Replacements in a minibinder against a Paenibacillus PemK/MazF toxin

The target is a type II toxin-antitoxin system PemK/MazF family toxin from Paenibacillus.

Target sequence: MNILTDIKRGQVYYADLGTIPDIKKSSVQRGVRPVVIISNDINNKYSPTVNIVPLSTSQKKSMPMHVHLSKDLVGLDYDSIALCEQTSVLDKSSLSQHIITLGSDTMSKIENCIMMQYSIGI

Starting binder: DLAEYFAANNEALLLAHRFQRARRAGRPVDKDDIRRLQRLFEIYRALFEAMGGPASGTFESRLAAVLLDFFRRVLARYGPALH

Predicted complex (target, then binder):
Amino acid sequence: MNILTDIKRGQVYYADLGTIPDIKKSSVQRGVRPVVIISNDINNKYSPTVNIVPLSTSQKKSMPMHVHLSKDLVGLDYDSIALCEQTSVLDKSSLSQHIITLGSDTMSKIENCIMMQYSIGI
Amino acid sequence: DLAEYFAANNEALLLAHRFQRARRAGRPVDKDDIRRLQRLFEIYRALFEAMGGPASGTFESRLAAVLLDFFRRVLARYGPALH
């Protein structure tokens, strides 16, 4: 088993999202997309799973629960959106390549966006 | 301890996601999720307070305060209907 051992909050990895039950299963090798690690580093060290926020390259999506990531500021190939309403759990084995590490300002925006979605009425 | 608190934060976040996903889909809230929340809520609240509550100022404590408030609202709305 090839498990990445230095996973930290704020890192962006390619991940195979075909392992998420509520996502379409057709794209195991084609469903690889970037994800941001949002789980804390105690979890990341000791748990076989991590919590993530997926990134999308959609250029026309604009929603309050999204954080825009400028490719030039963060070091991605494309401008991306962190889909904070789509948090989920992945096995570490679903992660492959570490792409970038987000700075504290960007992570603060993602954290606030995650918290905001639970401040709305039920 | 700290590791137990962080694990509770992650479980709480996942459970909160399940409630919001059901709401967005227009589906009724799963009664098993409500029962799971009832058991988690007291443990999570106790850990939150043991770690300094809102005064601690960490992301984990800010998240816990938000999630505990959200969970309180979920339990108020759906808890009485479990019988």

All structures and binding outcomes here are computed, and none has been measured.

With leucine in place of the binder's Gln20, in helix 1, the predicted hold on the target is about unchanged. Glutamine hydrogen-bonds to the backbone of target Gln117 and rests on Tyr118, whereas leucine simply lies against both. Nonpolar contact may roughly repay the lost bond. The starting design remains the current lead.

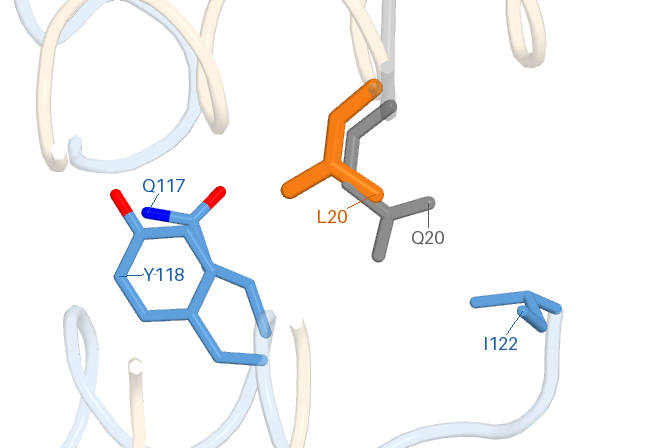
Leucine in place of Gln20 near target Gln117, Tyr118 and Ile122, with the old side chain gray, the new one orange and target residues blue. Throughout, dashed lines are the polar contacts of just the one model drawn; the description keeps to bonds found in a majority of the models.

The mutant with valine in place of Leu63, in helix 3, is a predicted regression from the current lead. Leucine only grazes target Met115, and the mutant cannot be placed reliably, so contacts explain little. Branched valine may suit the helix less well.

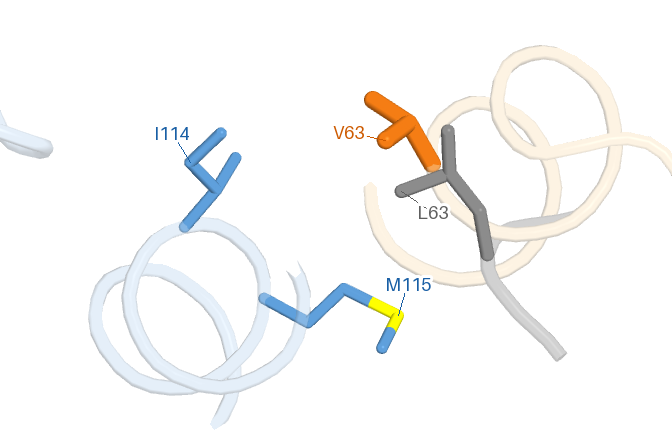
Valine in place of Leu63, near target Ile114 and Met115.

Benchmarked against the current lead, the mutant with lysine in place of Asn9, in helix 1, ranks higher for predicted binding. Asparagine has no lasting contact, but the longer lysine hydrogen-bonds to target Asn43 and Asn51. The binder's Asn10 trades target Asn43 for Thr49 and Val89. Reaching this polar patch probably accounts for the gain, and Lys9 is carried forward.

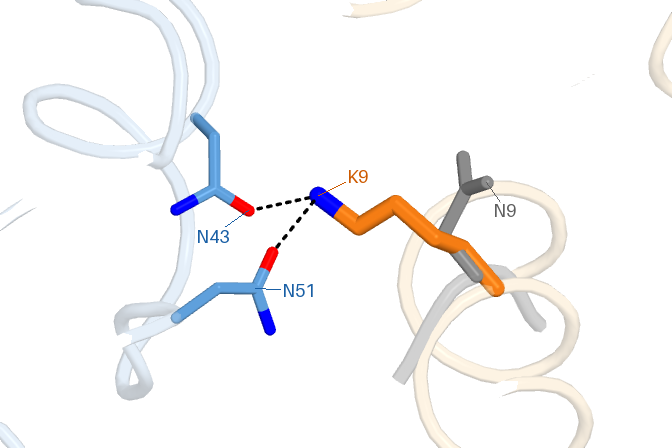
Lysine in place of Asn9 near target Asn43 and Asn51, with the old binder laid onto the new pose.

With methionine in place of Gln20, the modelled hold tightens. The bond to the backbone of target Gln117 gives way to packing across Gln117, Tyr118 and Ile120. Methionine's flexible, nonpolar chain may follow this surface better than leucine did, though leucine was tried without Lys9. This mutant becomes the current lead.

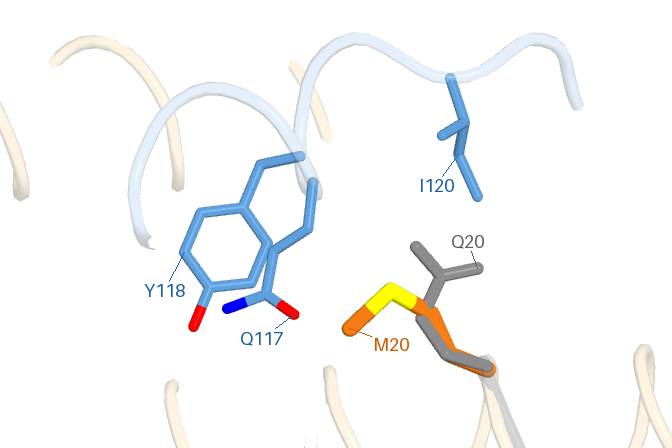
Methionine in place of Gln20, near target Gln117, Tyr118 and Ile120.

Tyrosine in place of Phe59, in helix 3, brings a large predicted regression. Phenylalanine sits against target Ile38, Glu111, Ile114 and Met115, while tyrosine loses both isoleucines. The added hydroxyl seems to fit poorly in this largely hydrophobic spot. The binder's His17 also lets go of target Glu85.

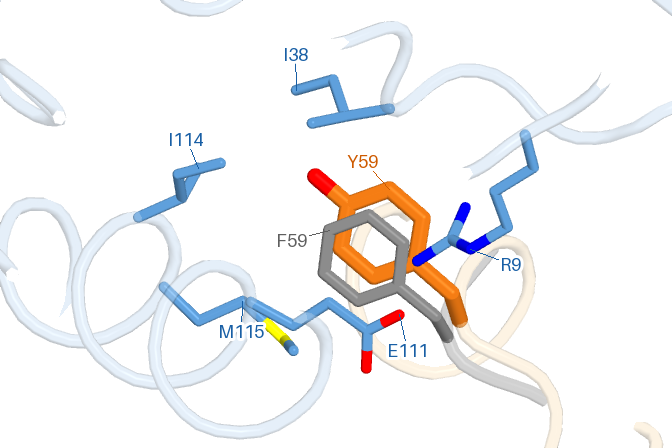
Tyrosine in place of Phe59, near target Ile38, Glu111, Ile114 and Met115.

A mutant with tyrosine in place of both Phe59 and Arg62, proline in place of Glu60 and serine in place of Leu67 ranks far below the current lead for predicted binding. No dependable complex emerges. Tyr59 is costly even alone, but the other helix 3 replacements may contribute: Arg62 had rested on target Met115 and Leu67 on target Tyr118, and proline can disturb a helix.

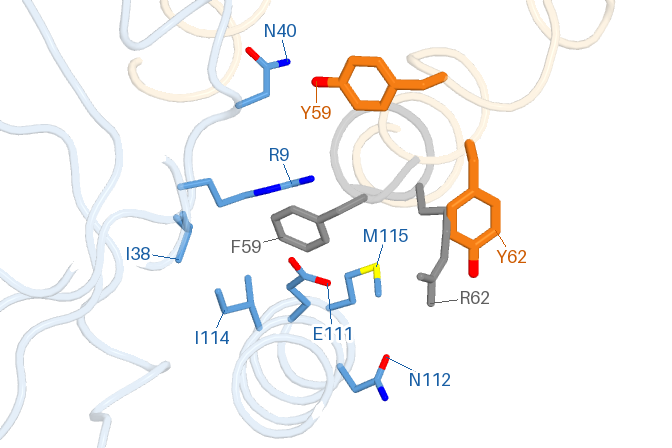
Tyrosines in place of Phe59 and Arg62 near target Ile38, Glu111, Ile114 and Met115, with the mutant laid onto the earlier pose.

With aspartate in place of Leu14 and tyrosine in place of Phe19, Val66 and Phe70, the predicted hold loosens greatly. The binder adopts another pose. Position 14 leaves target Val89, position 19 leaves Ile122, and positions 66 and 70 both leave Tyr118, with the binder's Tyr66 landing on target Pro64 and Met65. Added polarity on a hydrophobic face is a plausible cause, but no single replacement can be blamed.

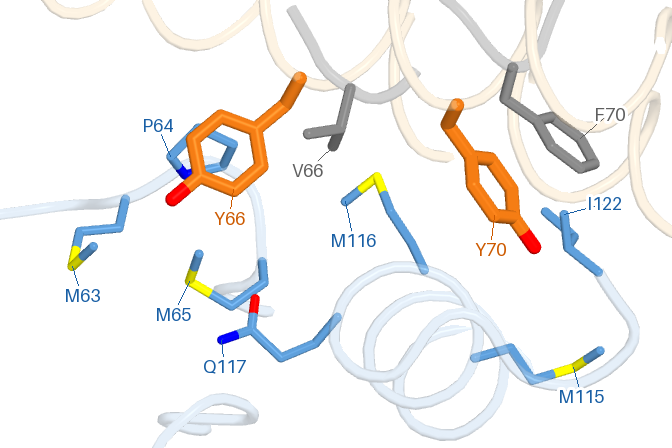
Tyrosines in place of Val66 and Phe70 near target Pro64, Met65, Met116 and Ile122, with the old binder laid onto the new pose.

Histidine in place of Lys9 is a large step back in predicted binding. Lysine hydrogen-bonds to target Asn51, which the shorter, stiffer histidine only brushes. Further along helix 1, Leu14 loses target Val89 and His17 loses its bond to target Tyr118, suggesting that position 9 helps seat the whole helix.

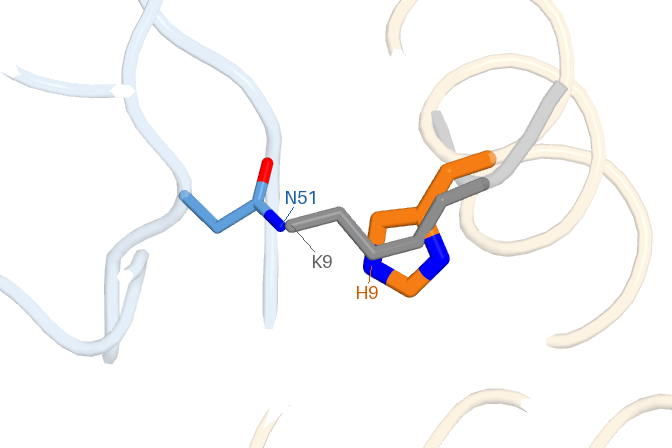
Histidine in place of Lys9, near target Asn51.

Against the current lead, the mutant with glycine in place of Ala64, in helix 3, ranks higher for predicted binding. Neither residue makes steady contact with the target. The binder's His17 gains packing on target Thr87, but the contacts offer no clear explanation. Gly64 is carried forward.

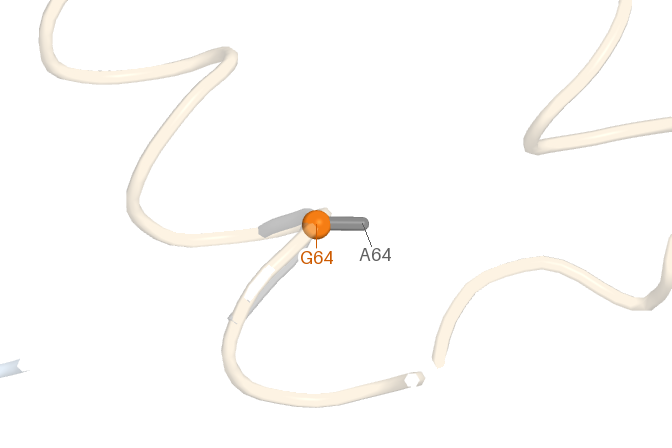
Glycine in place of Ala64, with no target residue close enough to draw.

With glutamine in place of His17, phenylalanine in place of Met20, alanine in place of Asp32 and glutamate in place of Arg77, the computed hold loosens. Histidine had hydrogen-bonded to target Tyr118 and the Glu85 backbone, while glutamine engages only Thr87. The binder's Glu77 scarcely reaches target Ile122, on which arginine had rested. Phe20 keeps methionine's partners, and position 32 lies off the interface. The losses at 17 and 77 are the likelier causes, though neither is isolated.

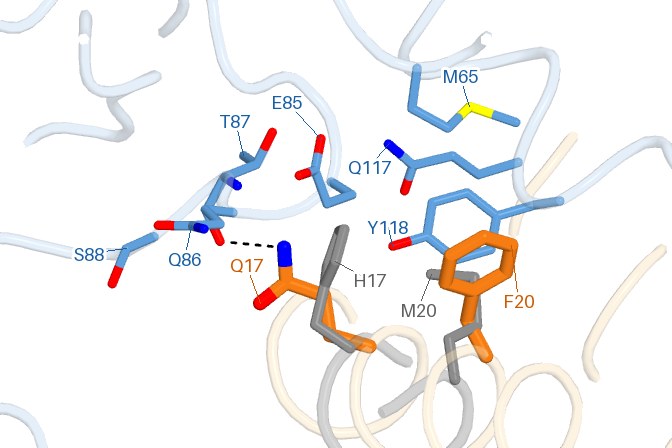
Glutamine in place of His17 and phenylalanine in place of Met20, near target Glu85, Thr87, Gln117 and Tyr118.

Isoleucine in place of Ala3, near the start of helix 1, is a large predicted regression. Alanine has no steady partner, and isoleucine makes only glancing contact with target Tyr46. Meanwhile the binder's Phe6 loses that tyrosine and Lys9 loses its bond to target Asn43. The extra bulk may unseat this end of the helix.

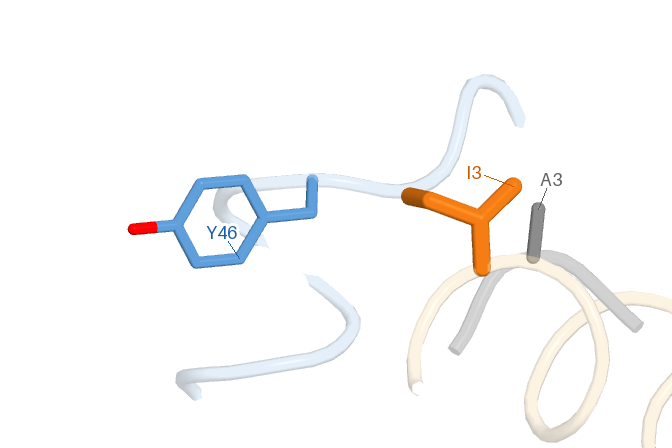
Isoleucine in place of Ala3, near target Tyr46.

The mutant with arginine in place of Leu14 ranks far below the current lead for predicted binding. Arginine still lies against target Val89, but the binder's Leu2 and Phe6 come off target Tyr46, and Lys9 again loses target Asn43. A long, charged side chain on this nonpolar spot may shift helix 1.

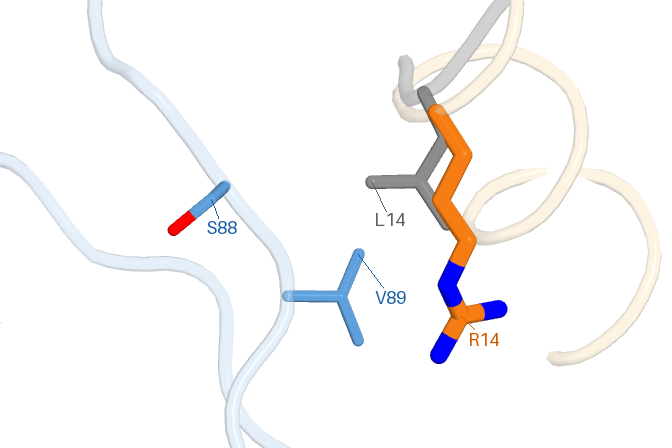
Arginine in place of Leu14, near target Ser88 and Val89.

With glutamate in place of Arg45, the predicted hold is essentially unchanged. This helix 2 position has no steady target contact with either side chain, which probably explains why reversing its charge matters so little. The current lead stays.

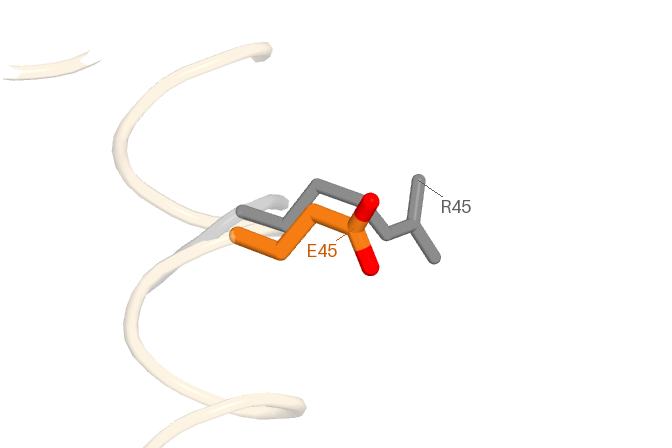
Glutamate in place of Arg45, with no target residue close enough to draw.

Tyrosine in place of Phe70, in helix 3, is a predicted regression. Both rings lie on target Tyr118 and Ile122, but in the mutant the binder's Ala16 loses the former and Phe19 the latter. The hydroxyl may disturb how helices 1 and 3 close around these residues.

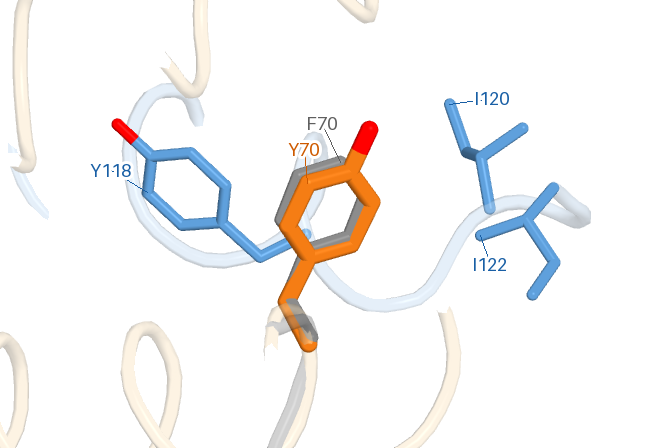
Tyrosine in place of Phe70, near target Tyr118, Ile120 and Ile122.

A mutant with phenylalanine in place of Leu2, glutamate in place of Lys9, methionine in place of Leu13 and asparagine in place of His17 ranks far lower for predicted binding. Contacts thin out along helix 1. Phe2 misses target Tyr46, Glu9 lacks lysine's bonds to target Asn43 and Asn51, and Met13 only skims the surface. Asn17 exchanges target Glu85 and Tyr118 for a bond to the Thr87 backbone. A salt bridge between binder Glu60 and target Arg9 evidently does not compensate, and the individual costs cannot be separated.

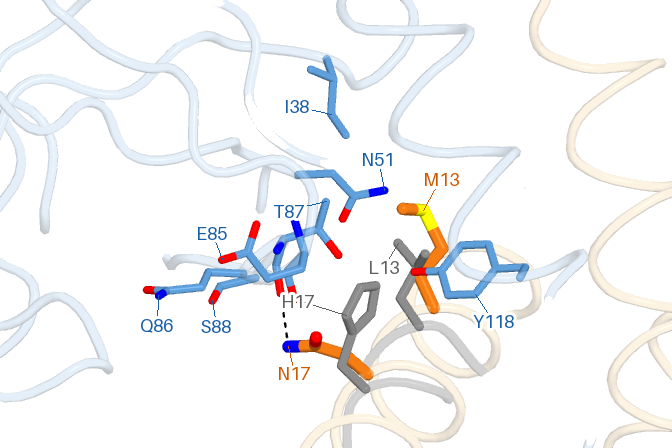
Asparagine in place of His17 and methionine in place of Leu13, near target Asn51, Glu85, Thr87 and Tyr118.

With tryptophan in place of Leu63, the modelled hold loosens sharply. Leucine now rests on target Tyr118, and tryptophan extends that contact to Ile38, Asn51, Ile114 and Met115. However, the binder's Leu13 loses target Asn51, Phe6 loses Tyr46 and Lys9 loses Asn43. The large ring seems to gain its contacts by crowding out helix 1.

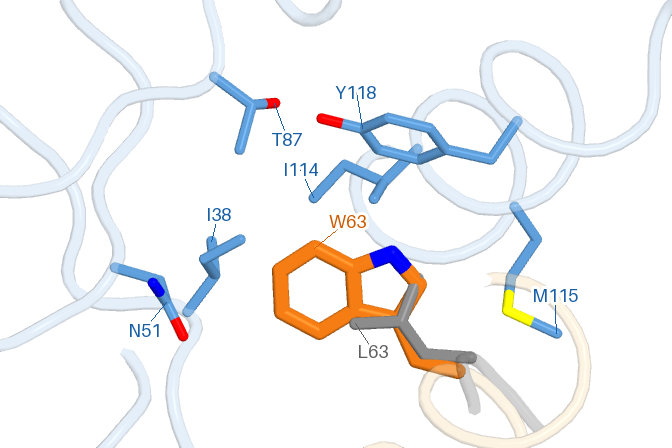
Tryptophan in place of Leu63, near target Ile38, Asn51, Ile114, Met115 and Tyr118.

The mutant with isoleucine in place of Leu2, leucine in place of both Met20 and Arg23, and glutamate in place of Arg39 is a predicted improvement on the current lead. Leu23 packs against target Ile120, giving up arginine's bonds to the backbone of target Gly121 and Ile122. The binder's Phe70 also gains Ile120, and its Arg24 bonds to target Gln117. Leu20 keeps methionine's partners, Ile2 has less contact than leucine had, and position 39 has no steady partner. Better hydrophobic cover of target Ile120 may be responsible, but no replacement earns the credit alone. All four are carried forward.

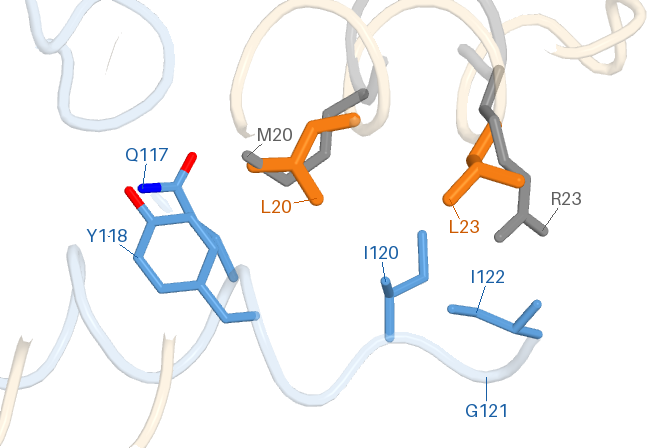
Leucines in place of Met20 and Arg23, near target Gln117, Tyr118, Ile120, Gly121 and Ile122.

Benchmarked against the current lead, the mutant with alanine in place of Leu67 ranks far lower for predicted binding. Leucine lies against target Tyr118, and the mutant yields no trustworthy pose. Alanine is probably too small to maintain that packing, consistent with the earlier mutant containing Ser67.

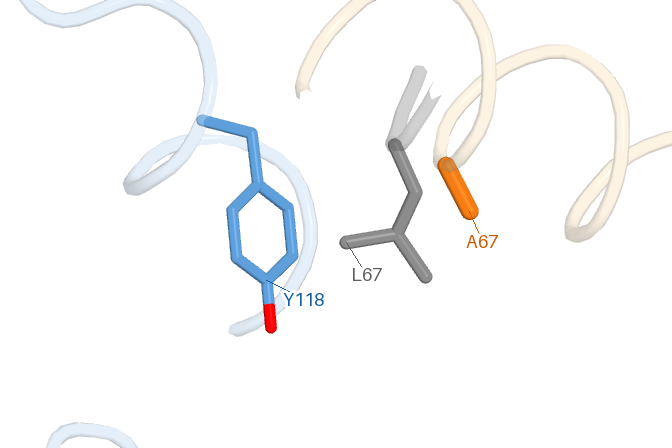
Alanine in place of Leu67 near target Tyr118, with the mutant laid onto the earlier pose.

With arginine in place of Lys9, valine in place of Leu14, alanine in place of Arg62 and leucine in place of Arg77, the predicted hold loosens greatly. The original side chains engage target Asn51, Val89, Met115 and Ile122, respectively. The mutant has no reliable pose, so which change matters most is unknown.

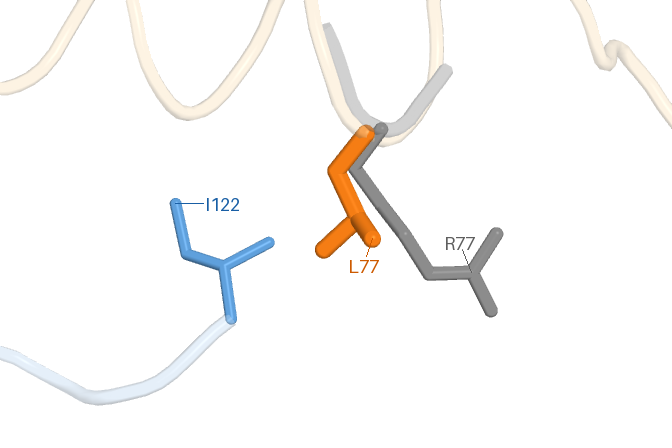
Leucine in place of Arg77 near target Ile122, with the mutant laid onto the earlier pose.

The best design overall carries Ile2, Lys9, Leu20, Leu23, Glu39 and Gly64. Its predicted binding is far better than that of the starting binder, and its interface is modelled with confidence.

Final binder: DIAEYFAAKNEALLLAHRFLRALRAGRPVDKDDIRRLQELFEIYRALFEAMGGPASGTFESRLGAVLLDFFRRVLARYGPALH

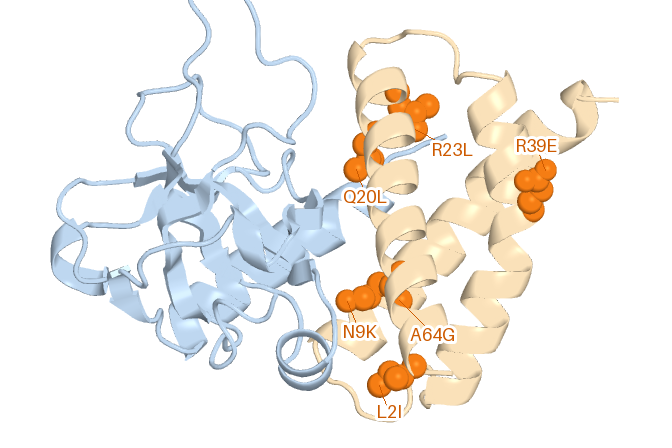
The whole final complex, with the target pale blue, the binder pale orange and side chains that differ from the start as orange spheres.

The predictions favor a binder that wraps helices 1 and 3 around the target's C-terminal stretch, especially Met115, Tyr118, Ile120 and Ile122. In helix 3, that means phenylalanine at 59 and 70, leucine at 63 and 67, and Arg62, Val66, Arg73 and Arg77 alongside. Nonpolar side chains at binder positions 20 and 23 cover target Gln117, Tyr118 and Ile120, although leucine at 20 is neutral alone and Leu23 appears only in combination.

Along helix 1, the predictions favor Phe6 against target Ile42 and Tyr46, a long lysine donor at 9 and asparagine at 10 for target Asn51, leucine at 14 for target Val89, and histidine at 17 bridging target Glu85 and Tyr118. Glycine at 64 helps for reasons that remain unclear. The predictions disfavor hydroxyls on the rings at 59 and 70, extra bulk at 3 or 63, smaller side chains at 63 or 67, charge at 14 and histidine at 9. New contacts are a poor bargain when they cost helix 1 its seat on the target.